User: How does an antibody cover the greasy side chains of a loop and its neighbouring helices without burying the polar and charged groups among them unpaired? That is the problem at this site on an anti-anti-sigma regulatory factor from Magnetococcaceae.

The target is: MTFSDSGEIVVTQNDSETVIRVRGRFNVQQLFEVNNIRPSDQPNHSYIIDLTETEFLDSSGMGIILRLREQVSGTKENMVIRNARPGIRRLLETVQFDKLFTVL

The starting Fv is: VH: QVQLQQSGAELVRPGTSVKISCKASGYSISDHKMGWVKQRPGHGLEWIGDIVAGIDSINYNEKFKGKATLTADTSSSTAYMQLSSLTSEDSAVYFCATVHKKRLYWGQGTTLTVSS VL: DIQMTQSSSSFSVSLGDRTTITCKASEDISKYVAWFQQKPGNAPRLLISGASTLQTGVPSRFSGSGSGKDYTLSITSLQTEDVATYYCQQDYTESWTFGGGTKLEIK

Backbone model:
């Protein structure tokens, strides 16, 4: 069980984009808040997963990112993962997230 | 309020299988991890594995691969653990547990007795 | 797997005394440690998370500390209701491990 508080999530949404920022550890603790993200009804809406302050990403965190893509009916073009540190970026590429998301 | 209700005690013969249920109420099992823990008399706590139904994620302790199978039914809010090829070493109390809003909740435990 | 070792399996302590239970991880777990209390016939109760964060409803006589590989649960002014077995657990990795437990008895 993951009991230790190790991460923080901030979601901001406007007409053109939803930005999900995770600070610290991206793990199962973020699942509840991600599941409550409302899909936008705006055309050309982008979903941006900002990993600038993400220090750790585990299998649950990757599963949450995949769940978000399904939840919002995302495409590679409107689902962006950005600013991953080199170790996290290598992990994302190893599991082929660069085929499902625009990784910047 | 969050509650986890486990199925009742089981008395079974070696070589059979058993399926223990954990019914959750007060929250969505799709949003949270459900863990399973074994406790034998005089032997502390052992993590068996966990399931996150909302992302189809299952993790097993290597010791329990092939022994335990974790599933969940989100429509009935119930998690399951099946134990196969039972031996006397499987006689224990089994707990399900989850974390909701940074609080830990446990099922009441299910006692399994494997007896010839 | 990260091993969690509680070197004492049991010990006896007088009422009102301070007691300390230790737990050693096989590798640095960066304070990702939880402490549990378990009484016979009950599920474990979470006391401390993150090495030092006291859970709601847990008496303030309980505290946790430590870093790296070495972690400690302290109970000040021991009470009769504190008779239990105490477990540490690492939640640093997805493959959790528990210590073997330390049973606390009253002299």
């Amino acid at each position: 069980m993951t009991f230790s508080d190790s991460g923080e999530i901030v979601v901001t949404q406007n007409d053109s984009e939803t930005v999900i920022r995770v600070r610290g550890r991206f793990n199962v603790q973020q699942l509840f808040e991600v599941n409550n993200i409302r899909p936008s009804d705006q055309p050309n809406h982008s979903y941006i997963i900002d990993l600038t302050e993400t220090e750790f990403l585990d299998s649950s965190g990757m599963g949450i990112i995949l769940r978000l893509r399904e939840q919002v009916s995302g495409t590679k073009e409107n689902m962006v993962i950005r600013n991953a540190r080199p170790g996290i970026r290598r992990l994302l590429e190893t599991v082929q997230f660069d085929k499902l998301f625009t990784v910047l | 309020q969050v509650q986890l209700q486990q199925s009742g005690a089981e008395l079974v013969r070696p070589g059979t299988s058993v399926k223990i249920s954990c019914k959750a109420s007060g929250y969505s099992i799709s949003d949270h991890k459900m863990g399973w823990v074994k406790q034998r008399p005089g032997h502390g706590l052992e993590w068996i594995g966990d399931i996150v139904a909302g992302i189809d994620s299952i993790n097993y302790n290597e010791k329990f691969k092939g022994k335990a199978t974790l599933t969940a039914d989100t429509s009935s809010s119930t998690a399951y653990m099946q134990l196969s090829s039972l031996t006397s070493e499987d006689s224990a109390v089994y707990f399900c547990a989850t974390v909701h809003k940074k609080r830990l909740y446990w099922g009441q435990g299910t006692t399994l007795t494997v007896s010839s | 797997d990260i091993q969690m070792t509680q070197s004492s399996s049991s010990f006896s302590v007088s009422l009102g005394d301070r007691t300390t239970i230790t737990c050693k991880a096989s590798e640095d777990i960066s304070k990702y440690v939880a402490w549990f209390q378990q009484k016979p016939g009950n599920a474990p109760r979470l006391l401390i998370s993150g090495a030092s964060t006291l859970q709601t409803g847990v008496p303030s006589r309980f505290s946790g500390s430590g870093s790296g590989k070495d972690y400690t649960l302290s109970i000040t002014s021991l009470q009769t209701e504190d008779v239990a077995t105490y477990y540490c657990q690492q939640d640093y990795t997805e493959s959790w491990t528990f210590g073997g437990g330390t049973k606390l008895e009253i002299k």

Model: The structures and binding effects here are all computed, and only experiments could confirm them. H: and L: mark the binder's heavy and light chains, target residues have no prefix, and numbering is sequential along each chain. Each step is compared with the template, the best design so far.

At the start, the target's N-terminal loop puts M1 and F3 between the antibody chains, while L:D91 hydrogen-bonds to F3 and S4. CDR-H1 and CDR-H2 meet the helices.

User: Should H:V99N+L:Y32F+L:A34M go into the affinity-maturation round?

Model: No; it is predicted to undermine binding. In the template, H:V99 in CDR-H3 covers M1 and F3, while in CDR-L1, L:Y32 lies against S4, S6 and R25 and L:A34 grazes F3. The variant has no reliable pose, so the cause is unclear.

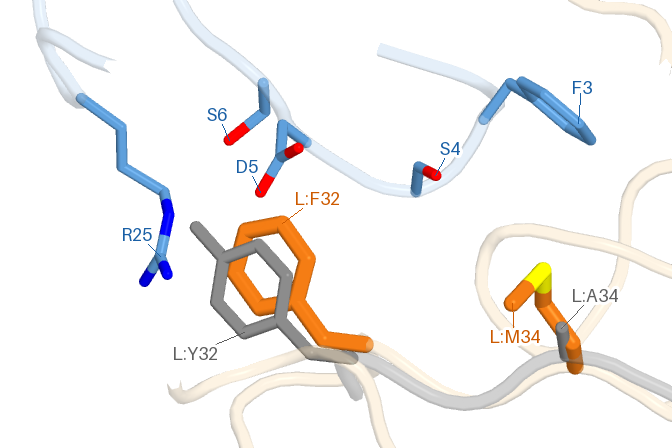
L:Y32F+L:A34M near target F3, S4 and R25, with old side chains gray, new ones orange and target residues blue. In every panel, a dashed line is a polar contact in that particular model; only those that persist from model to model count as bonds in the text.

User: Briefly, what is the expected effect of H:S30T+L:Y32F+L:E94D+L:W96I?

Model: It is expected to diminish binding greatly, leaving no dependable pose. In CDR-L3, L:E94 hydrogen-bonds to S59 and L:W96 rests on M1. Shorter replacements may reach neither, though no edit is isolated.

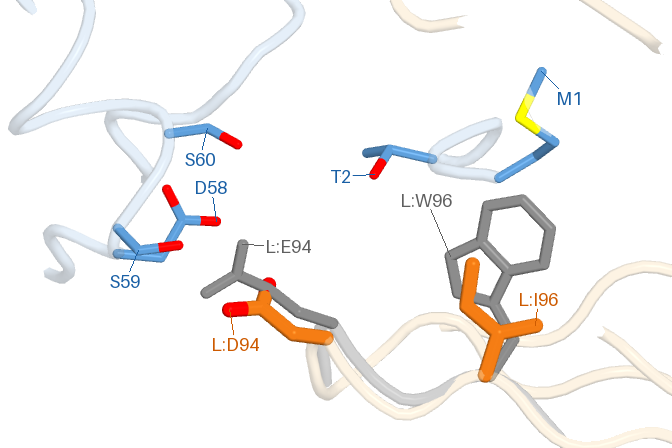
L:E94D+L:W96I laid onto the template's pose, near M1, D58 and S59.

User: Rate H:D31T+H:V52E+L:K31M+L:Y92H as a modification.

Model: Very harmful, by prediction, with the pose uncertain. H:D31 in CDR-H1 hydrogen-bonds to N35, and H:V52 in CDR-H2 touches V28. Disturbing that bond or putting a charge against valine could each be costly.

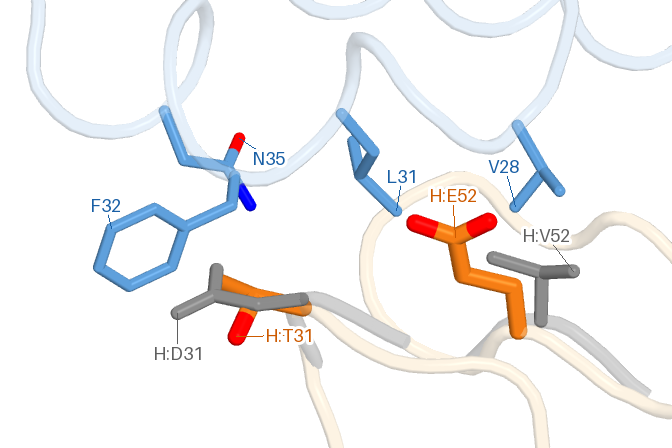
H:D31T+H:V52E laid onto the template's pose, near V28, F32 and N35.

User: If the template acquires L:V33Q+L:E94Y, which way does binding move?

Model: Sharply downward, the prediction says, and no clear pose emerges. L:V33 only brushes S4, whereas L:E94 bonds to both the backbone and side chain of S59. Tyrosine removes a negative charge beside D58 but may be unable to reproduce those bonds.

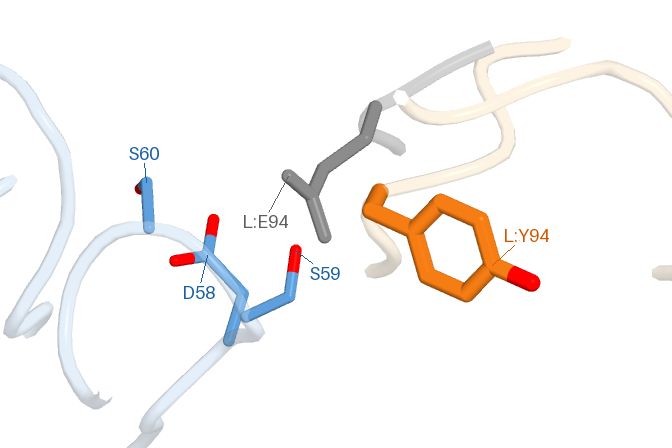
L:E94Y beside D58, S59 and S60.

User: Should H:S30T+H:D31E+H:G54N+L:G50R go forward?

Model: No; predicted binding falls steeply, with no trustworthy pose. H:G54 and L:G50, each in its chain's second CDR, make backbone hydrogen bonds to R67 and S4 respectively. Side chains there might crowd the approach, and the longer H:E31 might miss N35.

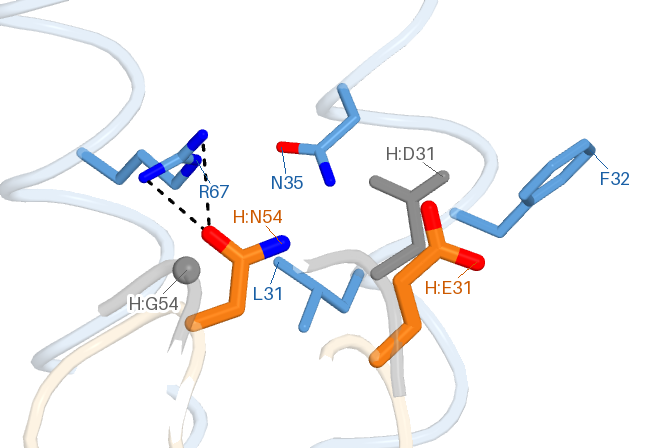
H:D31E+H:G54N near F32, N35 and R67.

User: What is expected of H:G35N+L:V33T?

Model: Essentially no effect on predicted binding. These positions, which skim M1 and S4 respectively, end up without steady contact. H:N59 gains a hydrogen bond to S59, while L:D91 loses its bonds to S4 and H:D31 its packing on F32, so the changes may cancel. The template stays.

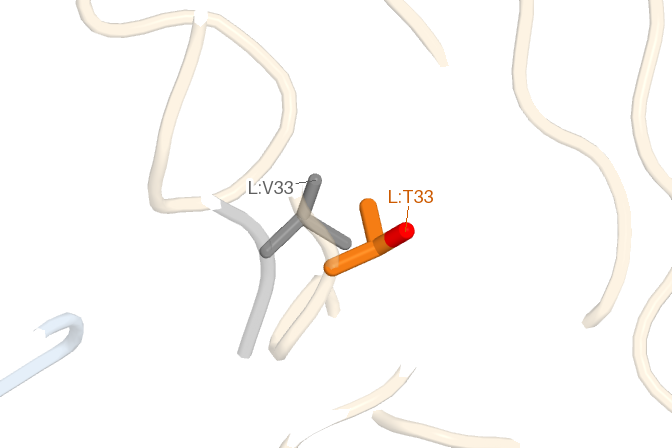
L:V33T, with no target residue close enough to draw.

User: How do you rate H:S30T+L:Y32M+L:Y92K+L:E94D?

Model: Harmful in the model, which finds no convincing pose. L:Y32 packs against R25, and the L:Y92 backbone hydrogen-bonds to it. Losing both rings, adding a positive charge near that arginine or shortening L:E94 could contribute.

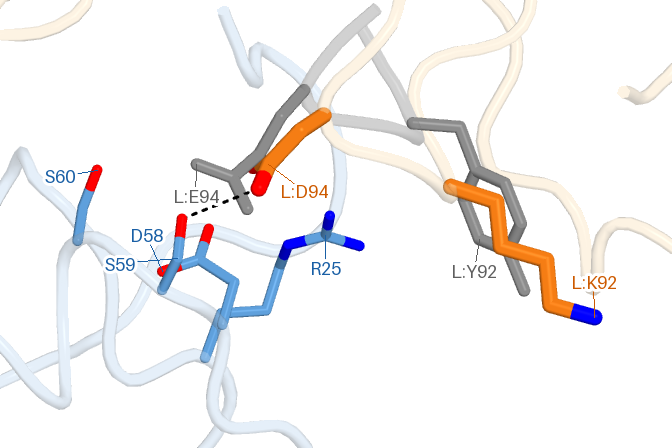
L:E94D+L:Y92K near R25, D58 and S59.

User: Where would L:V33L+L:W96V take binding?

Model: Far downward, as modelled, with the pose unresolved. L:V33 is marginal to the interface, but L:W96 offers M1 a broad ring that valine probably cannot replace. That fits the earlier set containing isoleucine there.

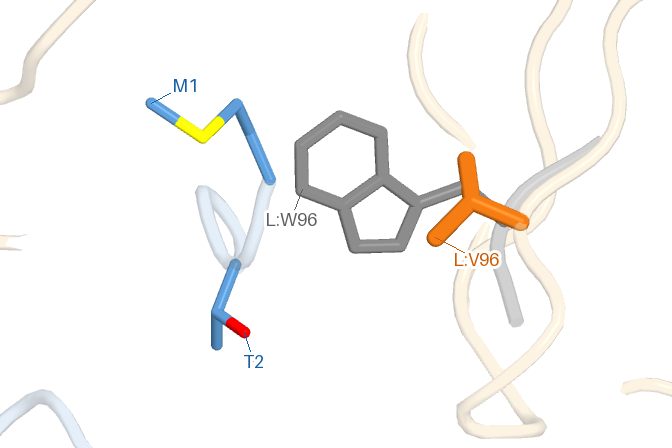
L:W96V laid onto the template's pose, near M1 and T2.

User: Does H:K33A belong in the maturation round?

Model: Yes; it is predicted to boost binding greatly and becomes the template. This CDR-H1 lysine lies against M1 and V28, both hydrophobic. Alanine keeps the M1 contact, H:D50 now packs on M1 and bonds to its backbone, and L:A34 closes on F3. Removing a long, charged side chain seems to let the N-terminal loop settle in.

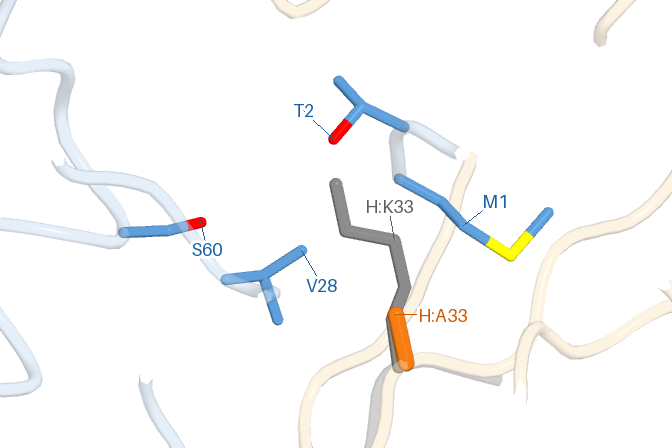
H:K33A near M1, T2 and V28.

User: In short, what should I expect from H:I55L+H:S57L?

Model: It is expected to enhance binding, and both CDR-H2 edits join the template. H:L55 retains isoleucine's contacts with S60, G63, I64 and R67 and also reaches L31. H:L57 leans on S60, where serine had no steady contact. Fuller nonpolar cover of the helices is a plausible reason.

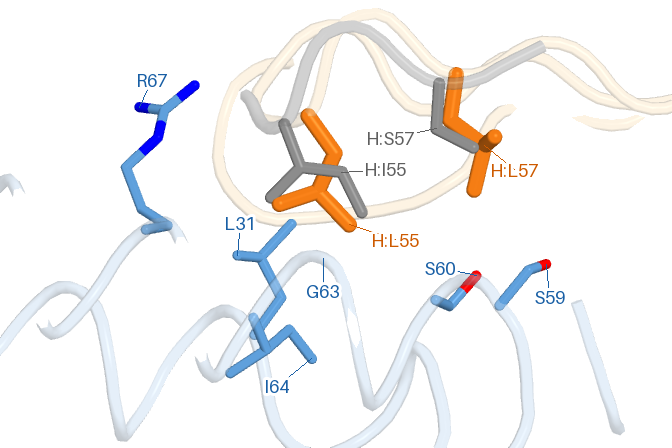
H:I55L+H:S57L against L31, S60, I64 and R67.

User: Rate H:G54R+H:L55I+H:L57I.

Model: Harmful, by prediction. H:R54 gains packing and a hydrogen bond to N35, but trades glycine's backbone bond to R67 for a like charge beside it. H:I55 gives up L31, and H:I57 only skims S60. Repulsion and looser packing may both matter.

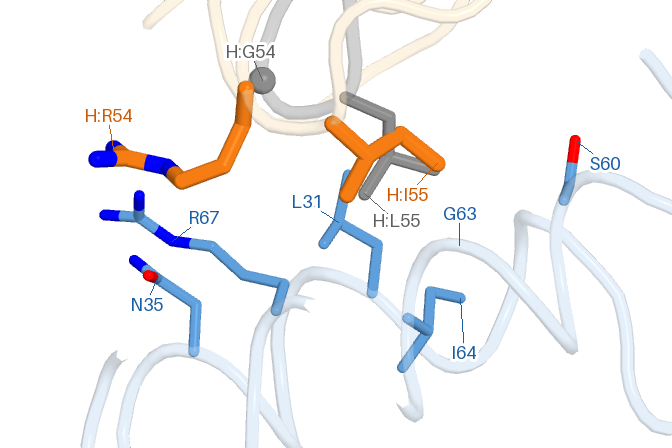
H:L55I+H:G54R near L31, N35 and R67.

User: Suppose the template takes H:D50I+H:L57Y+H:L104Q+L:D91H. Which way does binding go?

Model: Steeply downward in the model. H:I50 touches F3 but loses the bond to the M1 backbone, and H:Q104 in CDR-H3 loosens leucine's hold on F3. H:Y57 still meets S60. L:H91 lacks aspartate's hydrogen bonds to F3 and S4, so the loop probably loses its polar anchoring.

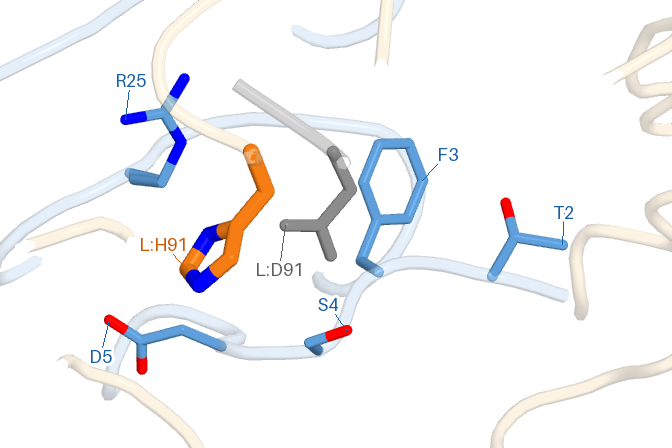
L:D91H near F3, S4, D5 and R25.

User: Should H:V99N+H:H100D+L:S30K be taken forward?

Model: Yes; it is predicted to boost binding, and the template takes all three. H:N99 keeps valine's F3 contact and, though no longer against M1, hydrogen-bonds to the T2 backbone. H:D100 merely brushes F3 and Q29, and L:K30 has no steady contact. H:K101 now meets S6 and Q29, and the H:S30 backbone bonds to N35. Pairing the loop's backbone may help, but H:V99N also belongs to the unfavorable first step, so context seems to matter.

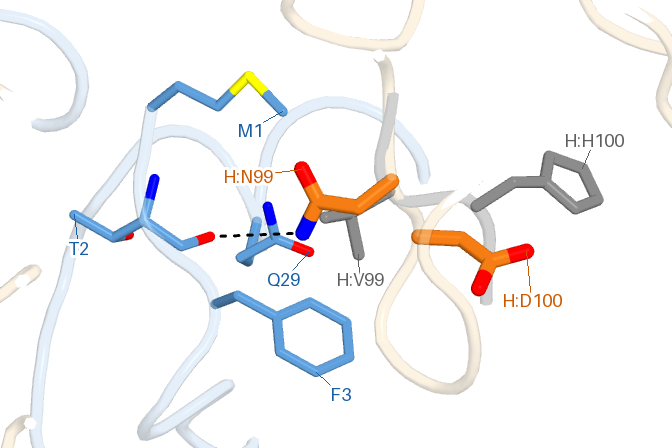
H:V99N+H:H100D near T2, F3 and Q29.

User: What is the expected effect of L:T53K?

Model: Next to none on predicted binding, so the template is unchanged. Neither residue at this CDR-L2 position steadily touches the target, and H:K101 losing S6 appears to cost little.

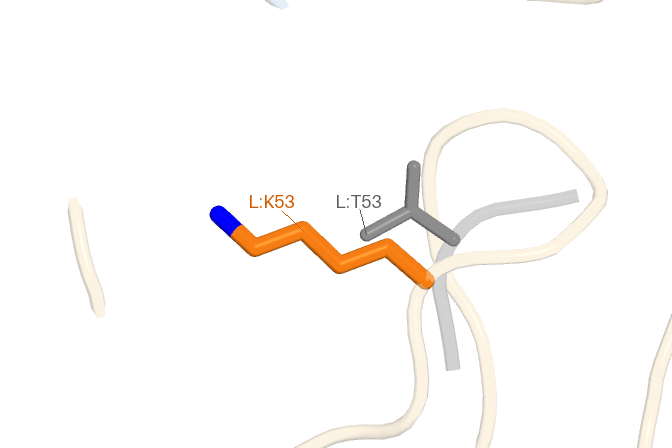
L:T53K, with no target residue within drawing range.

User: Rate H:L104A+L:Y32F+L:A34M+L:T93E.

Model: Beneficial, by prediction, and this becomes the template. L:M34 packs on M1 and F3, where alanine only grazed S4. H:A104 meets M1 more closely than leucine now does. M1 also gains framework H:W106 and L:F36 and a backbone bond with L:Q89, while leaving H:A33 and its bond to H:D50. L:F32 drops tyrosine's bond to D5 but packs on S4, D5 and R25, and L:E93 has no steady contact.

Shrinking one wall and enlarging another may reseat M1 deeper between the chains. That could explain why L:Y32F+L:A34M fares differently here than in the first step, though nothing isolates it.

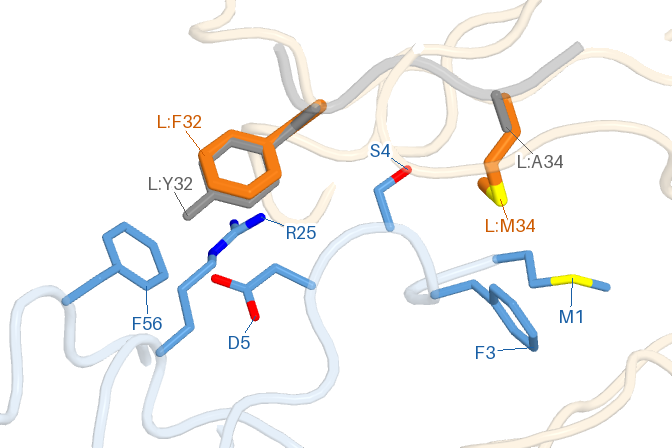
L:Y32F+L:A34M near M1, F3, D5 and R25.

User: With H:D31V added, which way does binding move?

Model: Far downward, as computed, and the pose becomes unreliable. Aspartate rests on F32 and hydrogen-bonds to N35, a bond valine cannot make. Threonine and glutamate here also appear in unfavorable sets, suggesting that both charge and reach matter.

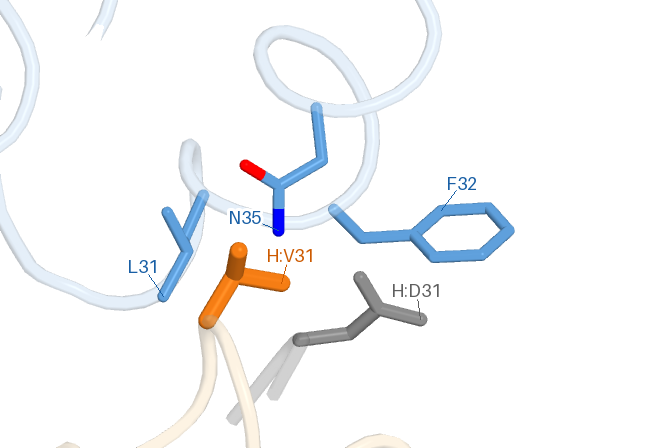
H:D31V laid onto the template's pose, near L31, F32 and N35.

User: Should H:A104I+L:F32E go into the round?

Model: No; it is predicted to undermine binding. L:E32 replaces the ring's packing with a negative charge near D5. H:I104 touches F3 instead of M1, which also loses H:W106 and L:F36. Repulsion and a crowded pocket are both plausible causes.

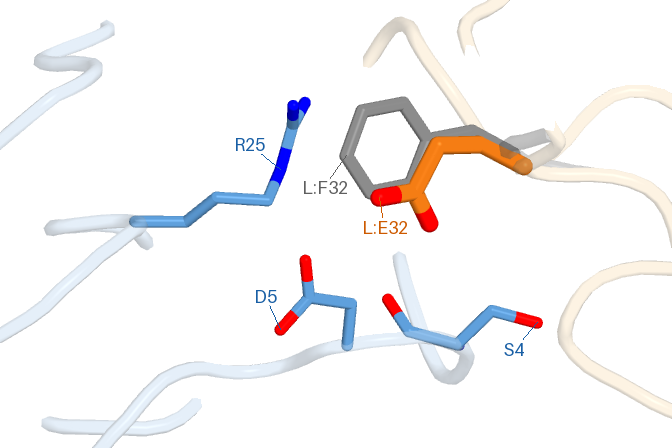
L:F32E near S4, D5 and R25.

User: What is expected from H:L55I+H:N99V+H:D100H+L:W96T?

Model: It is expected to diminish binding. H:I55 again misses L31, H:V99 loses M1 and the T2 bond, and L:T96 scarcely reaches M1. H:H100 has no steady contact, and H:K101 lets go of Q29 and Q30. H:D50 regains M1, apparently without making up the loss.

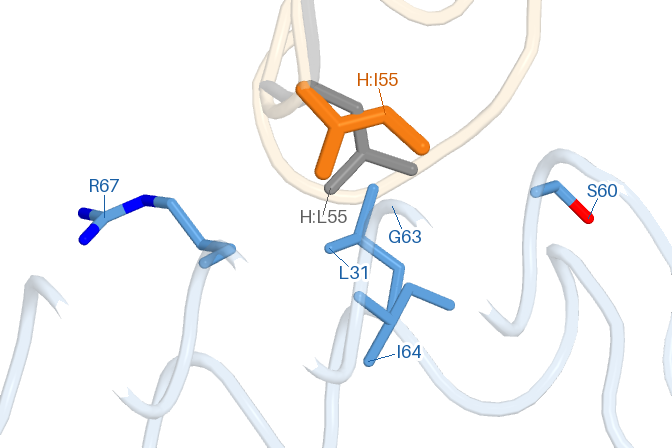
H:L55I near L31, I64 and R67.

User: Which design comes out best, and what does this target want?

Model: The best is the template carrying H:K33A+H:I55L+H:S57L+H:V99N+H:H100D+H:L104A+L:S30K+L:Y32F+L:A34M+L:T93E. Its interface is confidently modelled, and its predicted binding is far better than the start's.

Its sequence is: VH: QVQLQQSGAELVRPGTSVKISCKASGYSISDHAMGWVKQRPGHGLEWIGDIVAGLDLINYNEKFKGKATLTADTSSSTAYMQLSSLTSEDSAVYFCATNDKKRAYWGQGTTLTVSS VL: DIQMTQSSSSFSVSLGDRTTITCKASEDIKKFVMWFQQKPGNAPRLLISGASTLQTGVPSRFSGSGSGKDYTLSITSLQTEDVATYYCQQDYEESWTFGGGTKLEIK

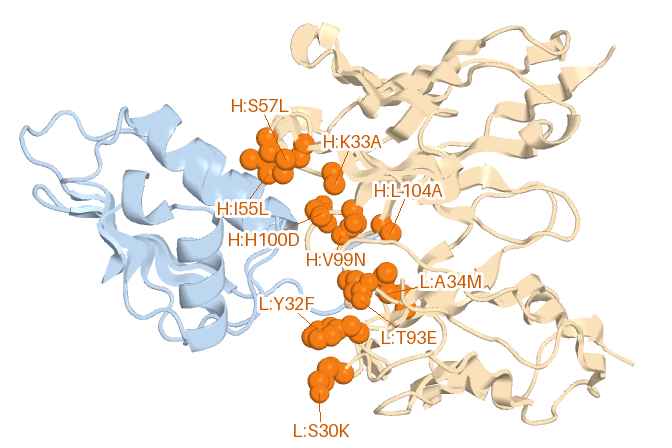
The whole final complex, with the target pale blue, the binder pale orange and side chains that differ from the start as orange spheres.

The predictions favor a roomy, largely nonpolar pocket for M1 and F3, with small residues at H:33 and H:104, methionine at L:34 and tryptophan at L:96. They favor polar partners for the loop's backbone, namely H:N99, L:Q89 and L:D91, and an aromatic ring at L:32 against S4, D5 and R25.

On the helices, they favor aspartate at H:31 for N35, a nonpolar H:52 on V28, leucine at H:55 reaching L31 and I64, and glutamate at L:94 for S59. Glycines at H:54 and L:50 keep their backbone bonds to R67 and S4.

They disfavor lysine at H:33, valine at H:31, smaller residues at L:96, and new like charges beside D5 or R67. The evidence is firmest for H:33 and H:31, which are edited alone, while the other preferences are inferred from contacts and grouped edits.